Researcher: The target is a DUF1440 domain-containing protein from Geobacteraceae, possibly a single domain of it. Its site is largely helical, with glycines and hydrophobic side chains bordered by arginines.

The target sequence is: MFTGNQASPLERRHPILTGMAAGLVAGAVAGASERLLDRLVSKKQKRRDRKVREGSAHQVAGPRFASKLLGRRLDPQEKRRVNLAFGVVYGLGWGLIHGGLRKRFPVLARWGGLPFAIPFFFACDGVIAPALRLSPRLDRVPWQPSVKEMGNHIAWSAAAEWVHRLAARMR

The starting minibinder, of 68 residues, is: KISKKEQEKLIFKVIKLVAEIYDLQAKAEEKDDDDDDDDDDDDDDVDKKLFKKLKQLIFVLAFLAKYA

The two are predicted to dock like this:
């Protein structure tokens, strides 16, 4: 019993591809959001924030993991390539997670995808980043970086959901 | 509604824009290493290109959402 009123035909035929595309597009949007939000924060405030937090967990995780795996420090070229590779893998991985979770818990797809941003932000910045020693515990991070990170996760989640809705319309 | 061929052209444009945005983001991250006051704060040329590409991406995605 097949019906055309369920998940999009593209999503059903290519659920992995749709999730990967959503994650990559969302990563691009979130990165641009990061740049936009950085323009709203003064250089003085950025220096203060850096005294508490080295950077976003995304920017720190790749080089630190690669350096640990290789047993040596990375030169600047290696660091940039690792960050790019990690960003792509991060986007692909969370895109697949988003695709699966939105299917299992449809509430995450409501309101243009906004509800996904809440667990996504807290999972990344509240649990994973502190647990891997990539950032302080969330209650120790200044509010300015935290608001920026929430905004980036909102942008990510909205873009990812939009890709899924677009895939549904292309049939 | 637009044709399937036109949809494919726009999908490839989306792919190209995403790749360009990732490249511009990497370029922008290189410039953020120093926190000294920089007299050349107009290094936002990379940011200008980034926001231009983002605007194009949003437009193409919105167009696909409406007319595909």
């Amino acid at each position: 019993m097949f019906t055309g009123n369920q998940a999009s035909p593209l999503e059903r035929r290519h659920p992995i591809l749709t999730g990967m595309a959503a994650g990559l597009v969302a990563g691009a949007v979130a990165g641009a959001s990061e740049r936009l939000l950085d323009r709203l924060v003064s250089k003085k405030q950025k220096r203060r924030d850096r005294k508490v937090r080295e950077g976003s967990a995304h920017q720190v995780a790749g080089p630190r993991f690669a350096s640990k795996l290789l047993g040596r420090r990375l030169d600047p070229q290696e660091k940039r390539r690792v960050n790019l590779a990690f960003g792509v893998v991060y986007g692909l991985g969370w895109g697949l997670i988003h695709g699966g979770l939105r299917k299992r818990f449809p509430v995450l797809a409501r309101w243009g995808g906004l509800p996904f941003a809440i667990p996504f932000f807290f999972a990344c910045d509240g649990v994973i980043a502190p647990a891997l020693r990539l950032s302080p515990r969330l209650d120790r991070v200044p509010w300015q970086p935290s608001v920026k990170e929430m905004g980036n996760h909102i942008a990510w989640s909205a873009a990812a959901e939009w890709v899924h809705r677009l895939a549904a319309r292309m049939r | 509604k637009i044709s399937k061929k036109e949809q494919e052209k726009l999908i490839f444009k989306v792919i190209k824009l995403v790749a360009e945005i990732y490249d511009l983001q990497a370029k922008a991250e290189e410039k953020d290493d120093d926190d000294d006051d920089d007299d050349d704060d107009d290094d936002d040329d990379v940011d200008k290109k980034l926001f231009k590409k983002l605007k194009q991406l949003i437009f193409v995605l919105a167009f696909l959402a409406k007319y595909a």

Modeller: Two binder helices cover the hydrophobic surface, while acidic side chains pair with the arginines. All structures and binding effects here are computed estimates, untested by experiment. Each round is compared with the incumbent, the best design so far.

Researcher: Is the binder improved by Y22→F and D41→N?

Modeller: It appears not; predicted binding is about the same. On binder helix 1, phenylalanine loses tyrosine's hydrogen bond to the target's L24 backbone, still touches L24 and G27, and adds L84 and G87, perhaps an even trade. Binder loop position 41 makes no lasting contact either way.

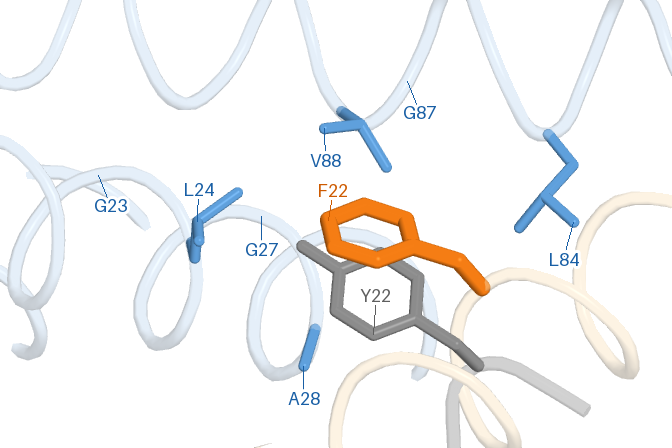
Y22→F near target L24, G27, L84 and G87, with the old side chain gray, the new orange and target residues blue. In every panel, a dashed line is a polar contact in that particular model; a bond that most other predictions lack is treated as absent in the text.

Researcher: Suppose Y22→F comes with D41→L. Is the binder poorer?

Modeller: No, it is predicted to be about as good. Phenylalanine makes the same trade, and leucine also finds no partner from the loop. The starting design remains the incumbent.

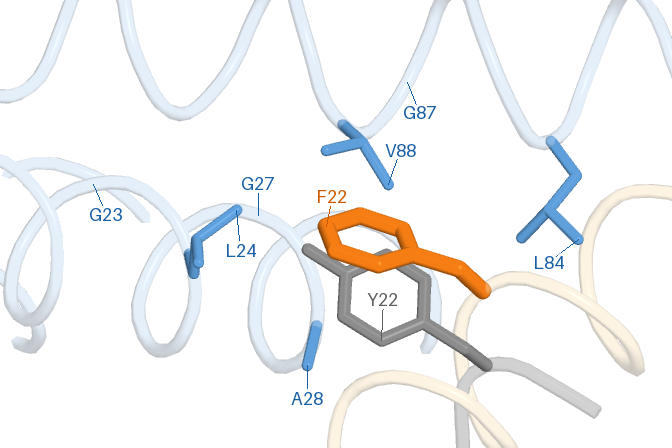
Y22→F beside target L24, A28, L84 and V88.

Researcher: How does a variant with D35→G and D47→E bind?

Modeller: Much as the incumbent does in the model, so neither is kept. At position 47 on binder helix 2, either acid forms salt bridges with target R35 and R39. Binder loop position 35 stays unengaged.

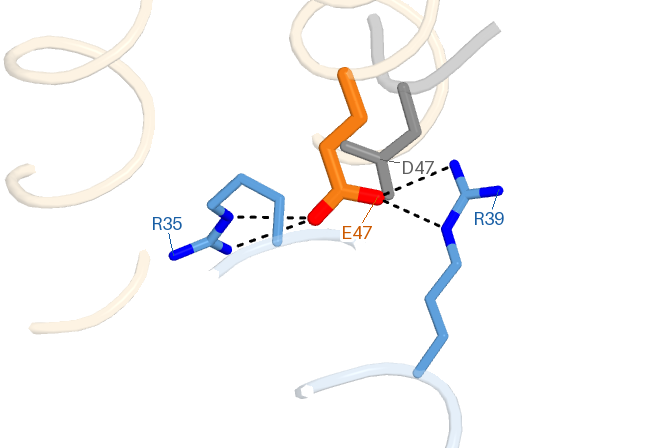
D47→E with target R35 and R39.

Researcher: Do E30→N, F51→Q and I58→L improve it?

Modeller: Apparently not; the prediction hardly moves. Binder N30 exchanges a salt bridge with target R80 for a hydrogen bond to the P76 backbone and contact with K79. Binder Q51 keeps target L36 but loses R35, and binder L58 has no steady partner.

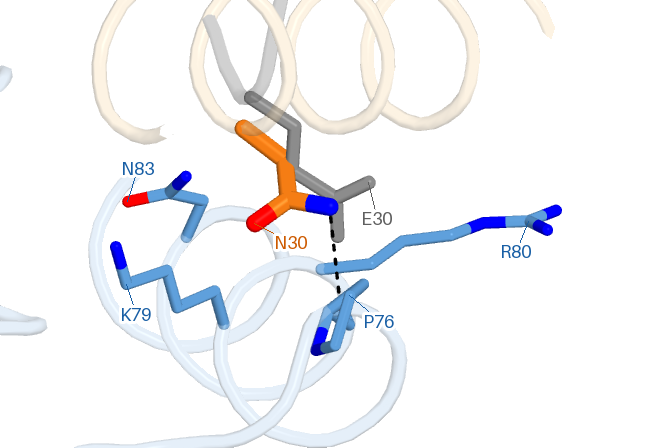
E30→N near target P76, K79 and R80, with the old binder overlaid on the new pose.

Researcher: Would D23→N, K27→D and D35→L make it poorer?

Modeller: No, the prediction is better, and all three carry forward. Two previously unengaged positions on binder helix 1 now meet target R80: N23 through hydrogen bonds, D27 through a salt bridge. Swapping a positive charge for a negative one near arginine plausibly helps, though no replacement is tested alone. Binder L35 makes no regular contact.

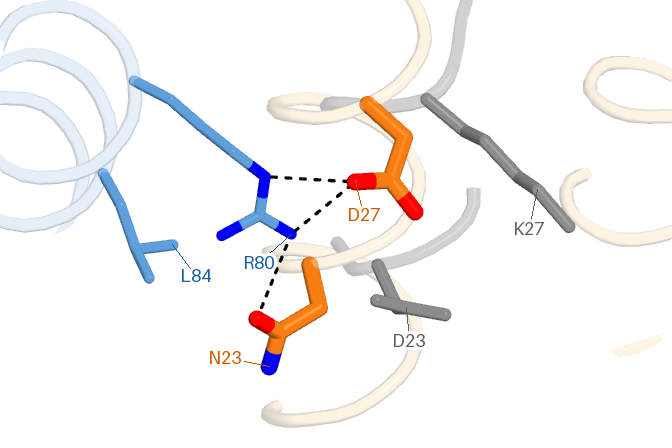
D23→N and K27→D with target R80 and L84.

Researcher: Describe binding with D37→E, L57→W and A62→W.

Modeller: It is predicted to be far weaker than the incumbent's. Beforehand, binder D37 only grazes target K43, binder L57 target V25, and binder A62 target W162 and L166. The variant cannot be placed reliably, so its contacts are unknown. Two bulky rings on helix 2 may crowd the interface, but that is conjecture.

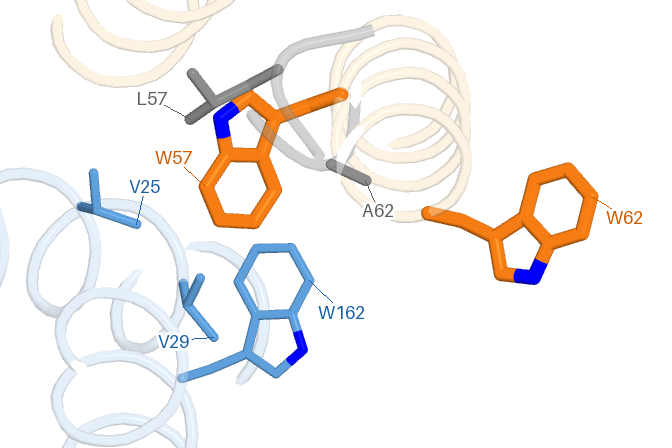
L57→W and A62→W with target V25, V29 and W162.

Researcher: Is the incumbent improved by F51→W and A62→R?

Modeller: It seems not; modelled binding holds level. Binder position 51 loses its contacts with target A32 and L36, while binder R62 lies against target W162, which alanine scarcely reached. The loss and gain may cancel.

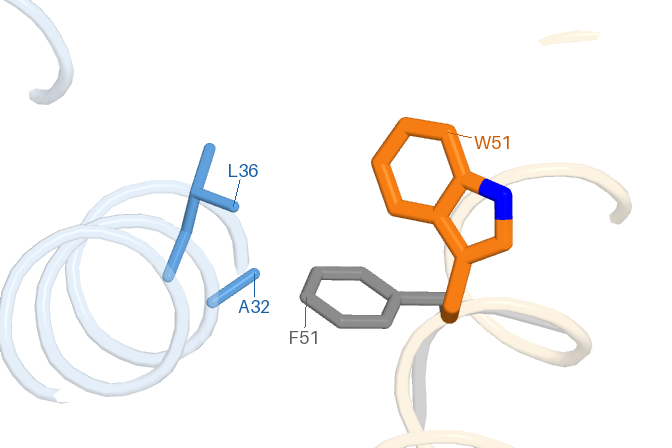
F51→W with target A32 and L36.

Researcher: Suppose V60→T and A65→M are present. Does binding suffer?

Modeller: No, it is predicted to improve, and both are kept. Near the end of binder helix 2, A65 touched only target L166. The longer methionine also reaches W162, R165 and R169, and its backbone hydrogen-bonds to R169. Binder position 60 faces no steady partner before or after, so M65 is the likelier contributor, though side chain and backbone effects are not separated.

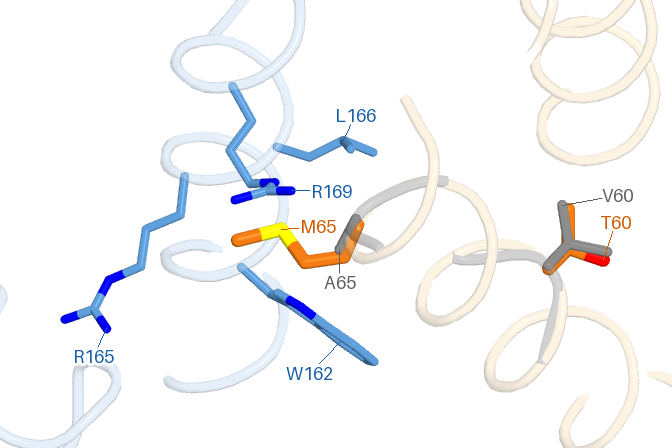
A65→M and V60→T with target W162, R165, L166 and R169, the old binder overlaid on the new pose.

Researcher: How does the L50→I and L61→W variant compare?

Modeller: It is expected to bind more weakly, so the incumbent stays. Binder I50 retains target A32 but loses R35. Binder W61 adds target V25, A159 and V163 to its W162 contact, yet binder I58 and A62 both lose W162. The large ring may displace its neighbors, although either replacement could be responsible.

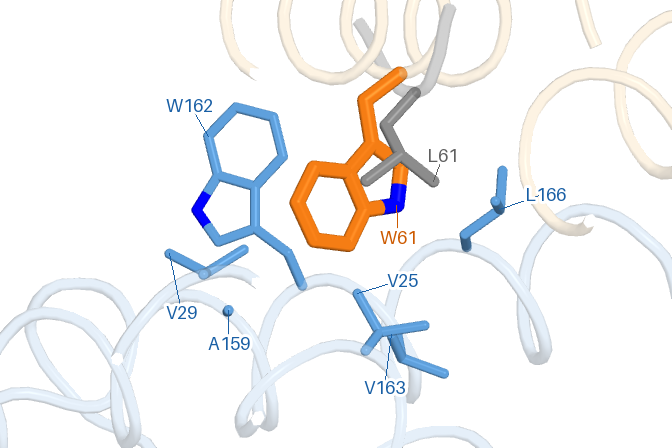
L61→W among target V25, A159, W162 and V163.

Researcher: Do E29→Q and D47→E help?

Modeller: It appears not; computed binding is similar. On helix 1, binder Q29 settles against target Q59 and N83, which glutamate only brushed, and binder E47 preserves the existing salt bridges. The closer contact brings no evident benefit.

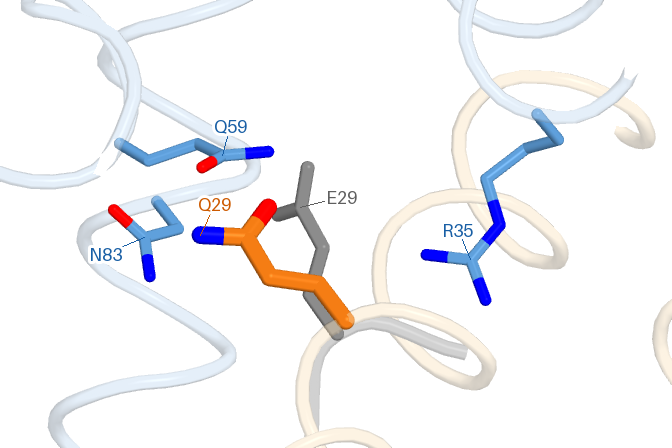
E29→Q with target R35, Q59 and N83.

Researcher: Would V18→T, F63→Y and A68→L give a poorer binder?

Modeller: No, a better one by prediction, and it becomes the incumbent. At the binder's tail, L68 rests on target L166, R169 and M170, where alanine hardly reached. Binder T18 loosens valine's contact with target V25, and binder position 63 stays off the interface. Hydrophobic burial by the leucine is a reasonable explanation, but the replacements arrive together.

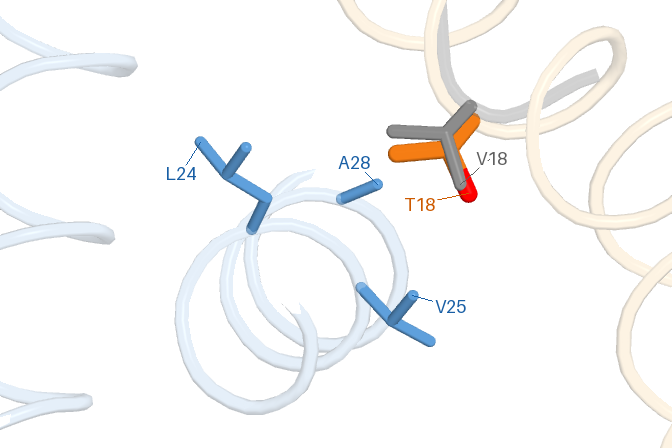
V18→T with target L24, V25 and A28.

Researcher: Describe binding with D47→E and M65→G.

Modeller: It is modelled as tighter than the incumbent's, and both carry forward. Binder G65 sheds methionine's packing but keeps the backbone hydrogen bond to target R169. Binder E47 still pairs with target R35 and R39. Elsewhere, binder Q25 gains contact with target R35, and binder E30 loses its salt bridge to target R80. These contacts do not readily explain the gain, but they suggest methionine's bulk is dispensable here.

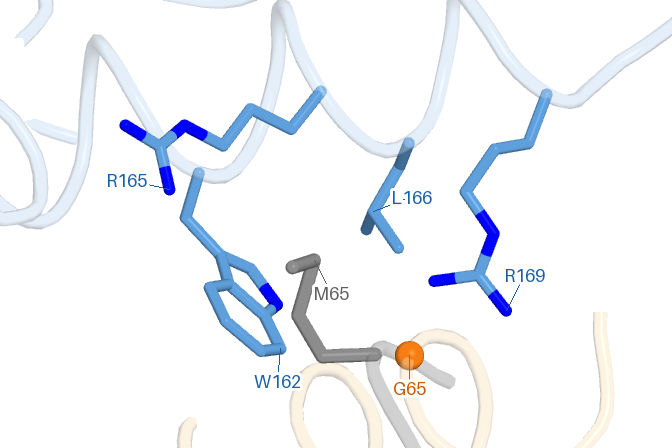
M65→G with target W162, R165, L166 and R169.

Researcher: Is it improved by D45→R, L50→M and I58→L?

Modeller: Seemingly not; predicted binding is comparable. Along binder helix 2, M50 touches target A32 and R35 just as leucine did, L58 newly meets target V29, and position 45 remains out of contact.

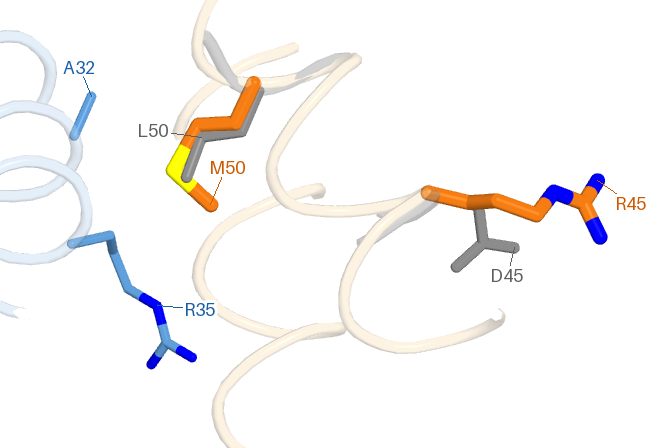
L50→M and D45→R with target A32 and R35.

Researcher: Suppose I58→L comes with D39→N instead. Is that poorer?

Modeller: No, about as good in the model. Binder L58 again reaches target V29 without apparent benefit, and binder loop position 39 gives up only a glancing contact with target K43.

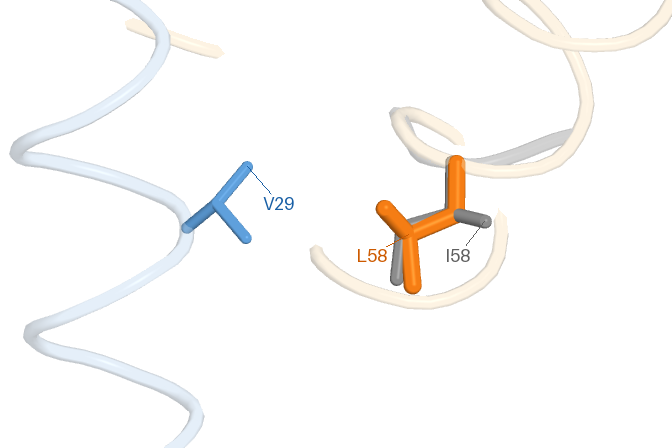
I58→L with target V29.

Researcher: How does it bind with V46→L and F59→A?

Modeller: Much like the incumbent, by prediction. Neither position on binder helix 2 engages the target before or after, which probably explains the tolerance.

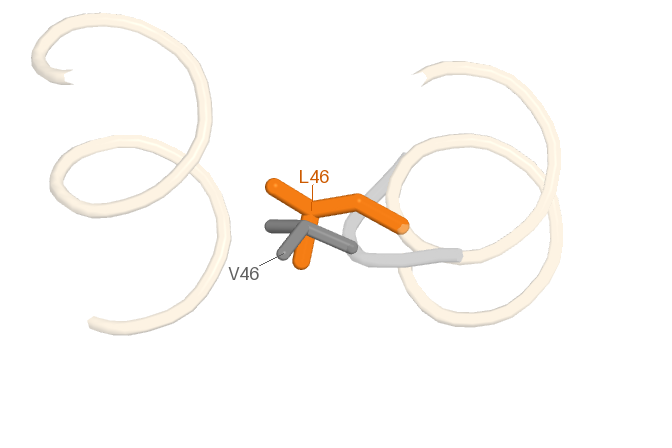
V46→L, with no target residue close enough to draw.

Researcher: Do A28→L, L35→G and D44→E improve it?

Modeller: It appears not; expected binding is about equal, and the incumbent stands. Binder position 28 keeps touching target R35 and adds a backbone hydrogen bond to it, but binder E44 loses aspartate's salt bridge with target R39, possibly offsetting that. Binder position 35 remains unengaged.

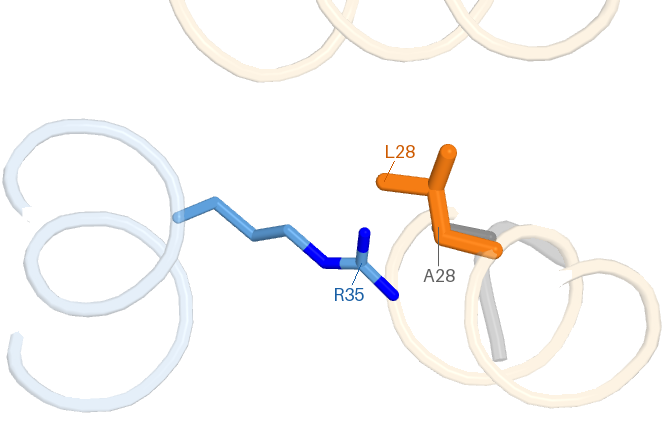
A28→L with target R35.

Researcher: Which design is best overall?

Modeller: The one carrying V18→T, D23→N, K27→D, D35→L, D47→E, V60→T, F63→Y, A68→L and glycine at 65, reached by way of methionine. It is predicted to bind far better than the start, with a confidently modelled interface.

Its sequence is: KISKKEQEKLIFKVIKLTAEIYNLQADAEEKDDDLDDDDDDDDDDVEKKLFKKLKQLIFTLAYLGKYL

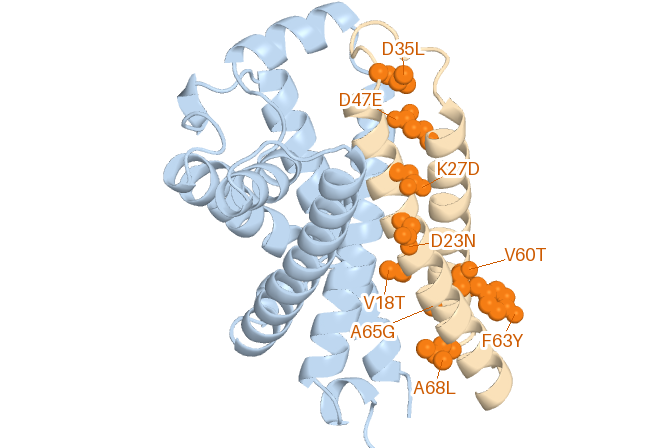
The final complex, with the target pale blue, the binder pale orange and side chains that differ from the start as orange spheres.

Researcher: What does this target want from a binder?

Modeller: The predictions favor a hydrophobic center with acidic and polar edges. Binder I21, L50, F51, L54 and an aromatic ring at 22 cover the target helix running from L24 to L36. Binder acids at 32, 44 and 47 pair with target R35 and R39, with either acid serving at 47, while binder N23 and D27 engage target R80.

Along the target's stretch from W162 to M170, the favored arrangement has binder leucines at 61, 64 and 68 and a backbone hydrogen bond from 65, where glycine suffices.

Changes at unengaged binder positions such as 41, 46 and 59 show little predicted effect. Tryptophans at binder 57, 61 and 62 are best avoided: both rounds introducing them weaken predicted binding, although none is tested alone.